Nanobody design review: a DUF3887 domain-containing protein

Target, a DUF3887 domain-containing protein: MSFSTVDFKVFEKKLASAVDSAGSLDEIEAWLRAQQGVKSVQLTDYLMKSNPPQREFIVEFKMQNGSTVKKIVNIFDLGNRQFEFHELRDE

Starting nanobody, numbered sequentially along the chain: EVQLVESGGGLVQTGDSLRLSCAASGSTISDSSMAWFRQAPGKQRELVARVNKDGTAGYADFAKVRFTISRDTAKQTVYLQMSSLRPEDTAVYYCAVFSENRLYWGQGTQVTVSS

Structure prediction before any mutation:
């Protein structure tokens, strides 16, 4: 299955819910890899110094037109194995 | 836009209980996760407790037994019930709301626990 622009809004809501209940970054990564239309997932070693700090996944999507799009997923790391979704953004 | 106002802080004795409140205005918080953080002098702000939109709560290890987070959706308010307070709990306590791509903070309320 491939993505359209409207699909990213739906994906974002599902992602936020998955992050909300996750107990590790590995669980978030596994959830991302399991979604139809996701070609690859990479948790980077970048730590954004915000409050709370953020972690970053690079995610590749297969689009309906056959192209591939890379997006960034930013996750707040709250500590104590708890996370909140921040955003899905370009670049 | 969400505005958050904490209240209920103060000076208490070791062993006392205290209930913090965080009132939200502007936007509805029913679809948001809400949390309490604290920051003691010279330390980083740390999670105390978090409640999801479905009411599921998560706690820092130090808070699991002694603190309870709850929400009253009708009043757009989140609470932190603290019991068996210790001097180590002295900090500014901050309310936070995670609302669709935004993080909102309250101004903080001081809790001071004397021996």
């Amino acid at each position: 299955m491939s993505f359209s622009t409207v699909d990213f809004k739906v994906f974002e809501k599902k992602l936020a819910s998955a992050v909300d209940s996750a107990g590790s970054l590995d669980e978030i990564e596994a959830w991302l890899r399991a979604q139809q239309g996701v070609k690859s997932v990479q948790l980077t070693d970048y730590l954004m110094k915000s409050n709370p700090p953020q972690r970053e996944f690079i995610v590749e999507f297969k689009m309906q037109n056959g192209s591939t799009v890379k997006k960034i997923v930013n996750i707040f790391d709250l500590g104590n194995r708890q996370f909140e979704f921040h955003e899905l953004r370009d670049e | 836009e969400v505005q958050l106002v904490e209240s209920g802080g103060g000076l208490v004795q070791t062993g006392d209980s205290l209930r913090l409140s965080c009132a939200a205005s502007g936007s509805t918080i029913s679809d948001s996760s809400m949390a309490w953080f604290r920051q003691a002098p010279g330390k980083q702000r740390e999670l105390v407790a978090r409640v999801n939109k479905d009411g599921t709560a998560g706690y820092a290890d130090f808070a699991k037994v002694r603190f309870t987070i709850s929400r009253d959706t009708a009043k757009q308010t989140v609470y932190l019930q603290m019991s068996s307070l210790r001097p180590e709990d002295t900090a500014v306590y901050y309310c936070a709301v995670f609302s669709e791509n935004r993080l909102y903070w309250g101004q903080g309320t001081q809790v001071t626990v004397s021996s």

Every structure and outcome here was computed, and none was measured.

Mutant 1. Phe98→Arg replaced a ring in the binder's CDR3 that lay against the target's Phe76, Leu78 and Glu84. Predicted binding was far weaker, and no reliable pose emerged. A charged side chain probably suits this largely hydrophobic strand surface poorly, even with a glutamate nearby.

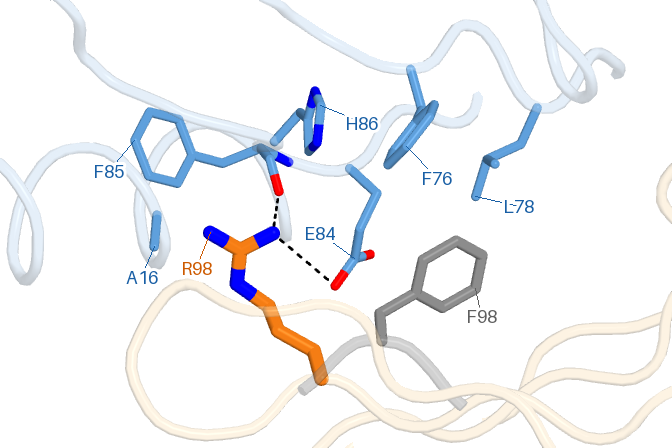
Phe98→Arg near the target's Phe76, Leu78 and Glu84, with the old side chain gray, the new one orange and target residues blue. These views use one predicted model apiece and draw its polar contacts as dashes; a bond that most other predictions lack is treated as absent in the text.

Mutant 2. Asn52→Pro + Lys53→Pro + Asn101→Gly changed a CDR2 residue hydrogen-bonded to the target's Asp20, its uninvolved neighbor, and a CDR3 residue grazing target Glu12, Phe85 and His86. The ranking hardly moved, so the starting design stayed. Pro52 rested on Asp20 without the hydrogen bond, Pro53 brushed it, and Gly101 made a backbone hydrogen bond with His86. Gains and losses may have canceled.

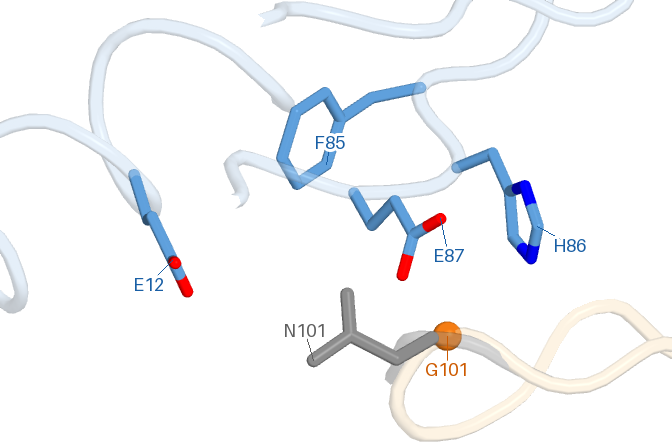
Asn101→Gly beside the target's Glu12, Phe85 and His86.

Mutant 3. Ser33→Arg + Asn101→His removed a CDR1 hydrogen bond to the target's Glu84 and altered the light contact near its His86. The pair ranked worse, with no dependable placement. Arginine may be too long for the serine's niche, though neither swap was tested alone.

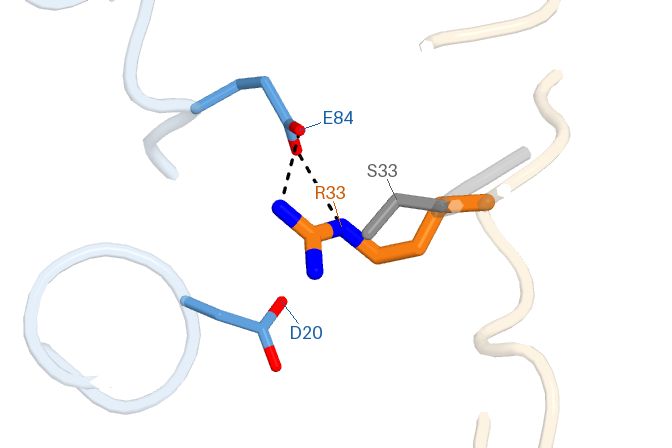
Ser33→Arg near the target's Asp20 and Glu84.

Mutant 4. Ser33→Trp + Tyr59→Thr + Asn101→Thr revisited those positions and added a CDR2 tyrosine that skimmed the target's Asn80 and Gln82. The combination was computed to be strongly unfavorable, and its pose was uncertain. Crowding by tryptophan where a small hydroxyl had met Glu84 is one plausible cause.

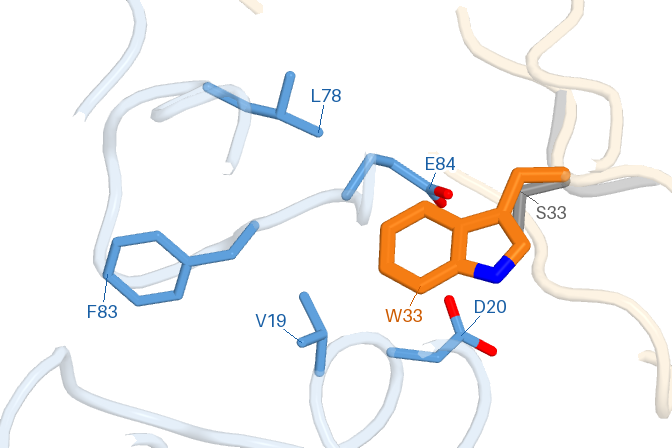
Ser33→Trp, laid onto the earlier pose, near the target's Asp20, Phe83 and Glu84.

Mutant 5. Ser33→Asn + Phe98→Tyr made modest changes to two residues touching the target's Glu84, the second also covering its Phe76 and Leu78. This mutant ranked far worse and could not be placed reliably. At least one site apparently has little tolerance for extra polar bulk.

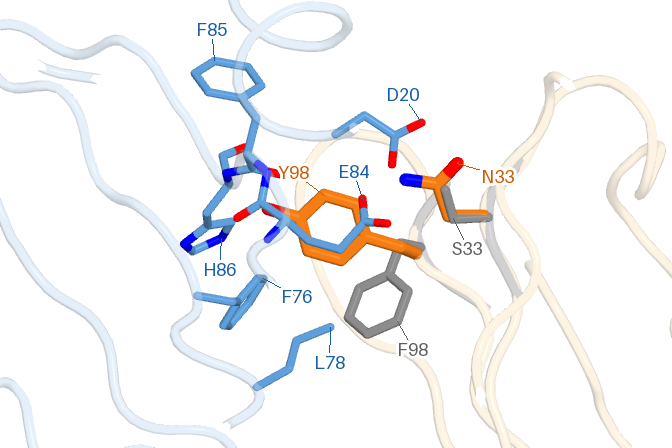
Phe98→Tyr and Ser33→Asn, laid onto the earlier pose, near the target's Phe76, Leu78 and Glu84.

Mutant 6. Tyr59→Lys + Phe98→Leu exchanged the ring at the edge of the target's Asn80 and Gln82 and the ring on its Phe76 patch. The swaps were predicted to destabilize the complex greatly, leaving the pose unresolved. Position 98 may need phenylalanine's flat shape as well as its hydrophobicity, although Lys59 could share the blame.

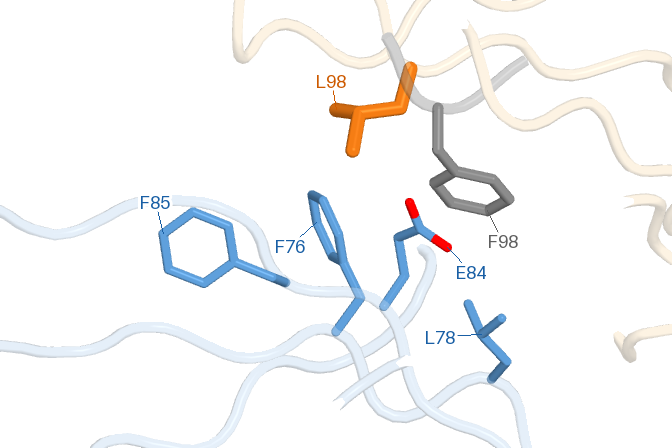
Phe98→Leu beside the target's Phe76, Leu78 and Glu84.

Mutant 7. Arg50→Asn + Leu103→Phe replaced a CDR3 leucine on the target's Phe76 and a CDR2 arginine that formed salt bridges with target Asp20 and Glu84 and hydrogen bonds with Gln82 and the Asp20 backbone. Predicted binding was much weaker, with no trustworthy pose. A short, neutral asparagine could hardly link the acidic helix and strand residues, making it the likelier culprit.

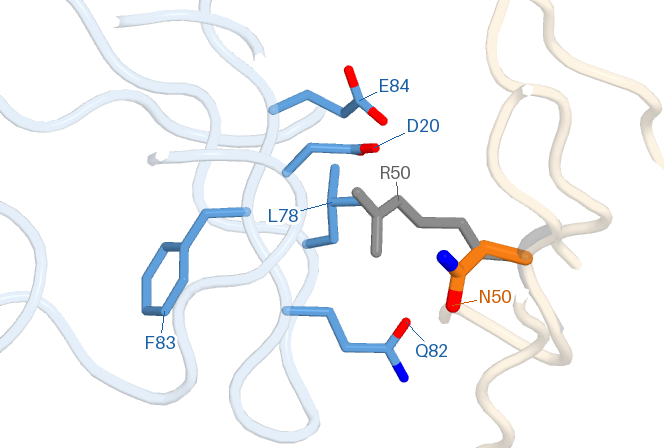
Arg50→Asn, laid onto the earlier pose, among the target's Asp20, Gln82 and Glu84.

Mutant 8. Leu103→Tyr changed only the leucine resting on the target's Phe76. It ranked better and became the running best. Tyr103 reached target Pro52 and Glu84 as well as Phe76. The binder's Phe37 and Trp105 settled against target Pro52 and Asn51, respectively, and its Asn101 gained a backbone hydrogen bond with His86, while Phe98 left Leu78. The broader ring probably helped engage the target's loop alongside its strand.

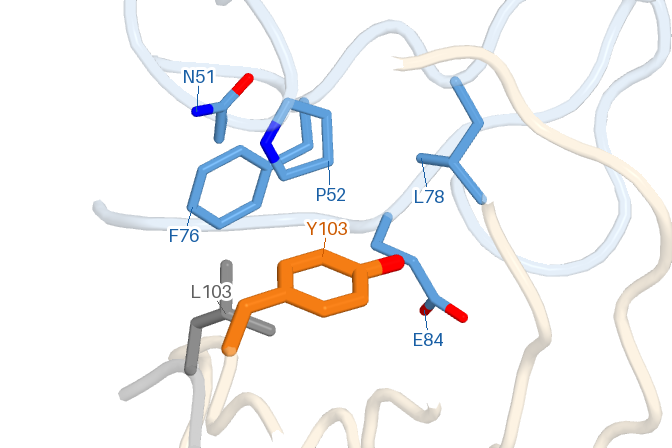
Leu103→Tyr near the target's Pro52, Phe76 and Glu84.

Mutant 9. Asn52→Val + Thr56→Arg altered two CDR2 residues, the first now only grazing the target's Asp20 and the second without a lasting contact. The pair was computed to be favorable and was carried forward. Val52 packed against Asp20, and Arg56 brushed target Asp20 and Ser21. The binder's Tyr103 gained a hydrogen bond to Glu84, while its Arg50 lost the one to Gln82. Closer packing or added positive charge near the aspartate could explain the gain.

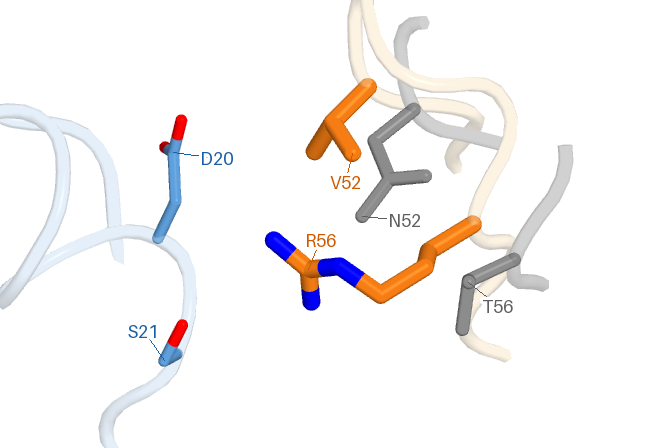
Asn52→Val and Thr56→Arg beside the target's Asp20 and Ser21.

Mutant 10. Lys53→Pro + Gly58→Leu replaced a CDR2 lysine with no steady partner and a glycine just within reach of the target's Gln82. Predicted binding was essentially unchanged, and mutant 9 remained the running best. Leu58 lay against Gln82, which also gained hydrogen bonds from the binder's Arg50 and Tyr59 backbone. Pro53 grazed target Asp20, and Tyr103 lost packing on Glu84. The extra contacts brought no evident net benefit.

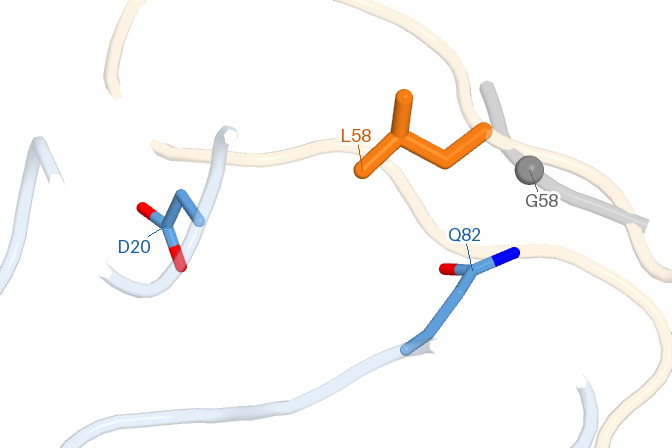
Gly58→Leu near the target's Asp20 and Gln82.

Mutant 11. Gly58→Leu + Ser99→Gly + Asn101→Gly combined the swap near the target's Gln82 with two in CDR3, where Ser99 had no steady contact and Asn101 made a backbone hydrogen bond with target His86. Predicted binding was stronger, making this the running best. Gly101 paired with His86 backbone to backbone, Gly99 stayed clear, and Leu58 skimmed Asp20 and Gln82. The binder's Arg50 and Tyr59 again bonded to Gln82, and Phe98 traded His86 for target Pro52, while Tyr103 lost that proline and its Glu84 hydrogen bond. The glycines may have eased the loop's fit against the strand, but no swap can be credited alone.

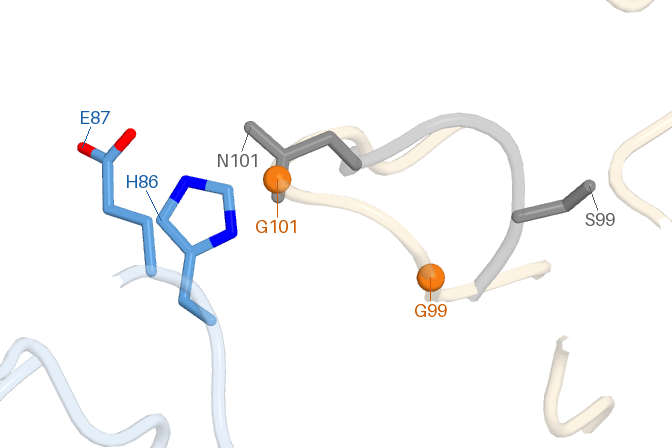
Asn101→Gly and Ser99→Gly near the target's His86 and Glu87.

Mutant 12. Lys53→Pro + Glu100→Arg + Arg102→Ser removed a lysine that by now formed a salt bridge with the target's Glu84, an uninvolved CDR3 glutamate, and an arginine grazing target His86. The set ranked worse. Pro53 only brushed Asp20, Arg100 leaned on target Phe85, and Ser102 stayed lightly on His86. The lost salt bridge may have mattered, since Pro53 had appeared in neutral mutants when the lysine lacked that partner.

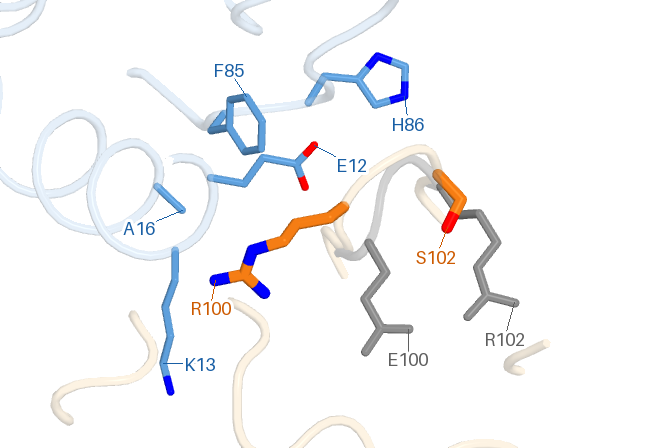
Glu100→Arg and Arg102→Ser near the target's Glu12, Phe85 and His86.

Mutant 13. Glu100→Arg + Arg102→Ser + Tyr103→Leu repeated those CDR3 swaps and reverted the tyrosine then covering the target's Phe76 and His86. The result was computed to be about neutral and was not kept. Leu103 retained only Phe76, Arg100 found no partner, and Ser102 still grazed His86. The binder's Phe98 shifted from target Pro52 to Leu78, and Leu58 packed on Gln82, perhaps compensating for the missing ring.

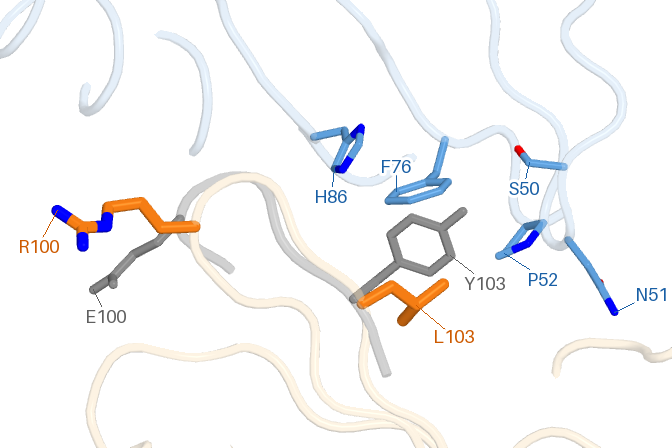
Tyr103→Leu and Glu100→Arg, with the target's Pro52, Phe76 and His86.

Mutant 14. Val52→Ser + Gly101→His + Arg102→Thr changed the valine on the target's Asp20, the glycine paired with its His86 backbone, and the arginine skimming that histidine. These swaps were predicted to destabilize the complex. His101 kept the backbone pairing, hydrogen-bonded to target Glu12 and packed on Glu87, while Thr102 brushed His86. Ser52, however, made only slight contact with Asp20, and the binder's Asp54 came close to that like charge. Looser packing and repulsion may have outweighed the additions.

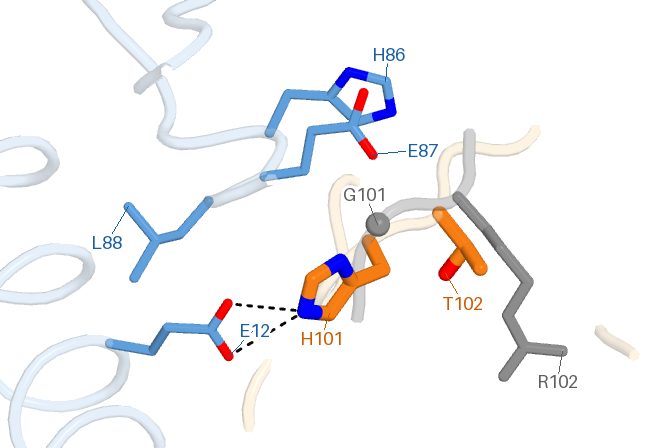
Gly101→His and Arg102→Thr near the target's Glu12, His86 and Glu87.

Mutant 15. Glu100→Arg + Tyr103→Leu again replaced the free glutamate and the ring on the target's Phe76 and His86, this time retaining Arg102. Predicted binding was weaker. Arg100 formed a salt bridge with target Glu12 and Leu103 touched target Pro52 and Phe76, but the binder's Trp105 lost its hydrogen bond to the Asn51 backbone. Only position 102 separated this from mutant 13, so having arginines at both 100 and 102 may have been costly.

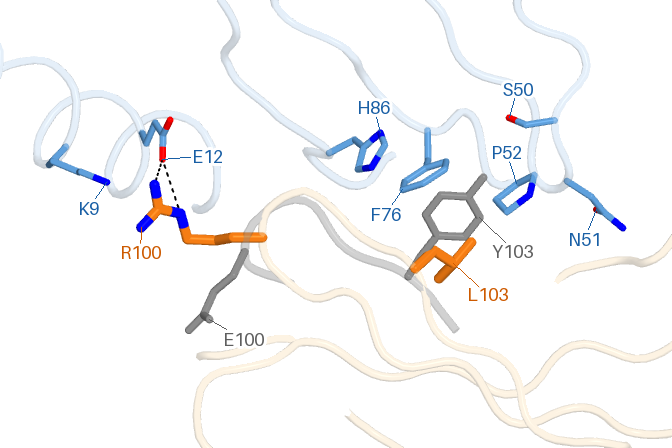
Tyr103→Leu and Glu100→Arg, with the target's Glu12, Pro52 and Phe76.

Mutant 16. Ser32→Tyr + Glu100→Arg changed a CDR1 and a CDR3 residue, neither in steady contact with the target. The pair was computed to be unfavorable. Neither new side chain found a partner, while the binder's Phe98 and Tyr103 exchanged contacts with target Pro52 and His86. The contacts do not explain the decline.

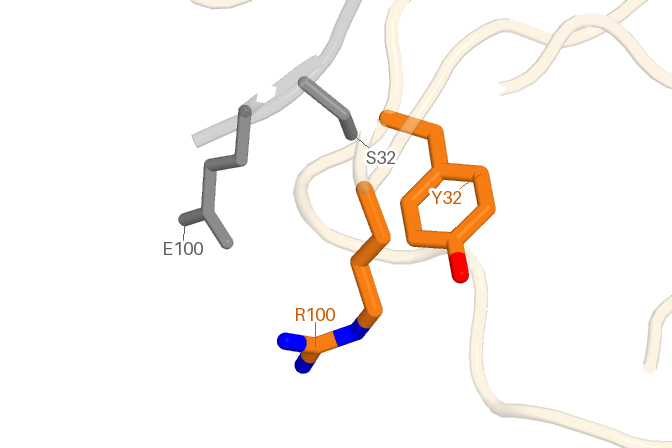
Ser32→Tyr and Glu100→Arg, with no target residue close enough to be drawn.

Mutant 11 was the overall best, carrying Asn52→Val + Thr56→Arg + Gly58→Leu + Ser99→Gly + Asn101→Gly + Leu103→Tyr. It ranked far better than the start, with a confidently predicted interface.

Final nanobody: EVQLVESGGGLVQTGDSLRLSCAASGSTISDSSMAWFRQAPGKQRELVARVVKDGRALYADFAKVRFTISRDTAKQTVYLQMSSLRPEDTAVYYCAVFGEGRYYWGQGTQVTVSS

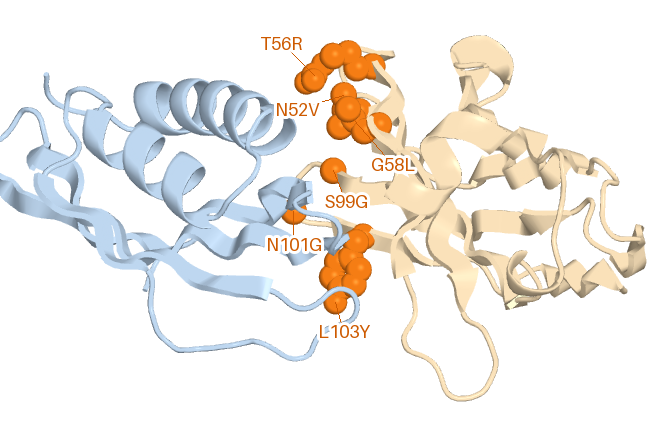
The final complex, with the target pale blue, the binder pale orange and side chains that differ from the start as orange spheres.

Against this target, the predictions favor aromatic cover for Phe76 and the Asn51–Pro52 loop, supplied by the binder's Phe98 and Tyr103 with framework Phe37 and Trp105. Phe98 had the firmest support, whereas leucine could replace Tyr103 in one setting. The target's acidic Asp20 and Glu84 appear to want positive partners, with binder Arg50 spanning both and Lys53 joining the small Ser33 at Glu84. The favored design also placed compact, nonpolar Val52 on Asp20 and Gly101 against the His86 backbone, while Leu47, Tyr59, Ala60 and Asp61 held the target's Leu78, Asn80 and Gln82.

The predictions argue against replacing Phe98 and, on evidence from combined swaps, against enlarging Ser33, shortening Arg50, removing Lys53 once it is paired, or putting arginine at 100 while Arg102 remains. New contacts around the target's Glu12, Phe85 and Glu87 were not enough to improve a mutant that also disturbed these central positions.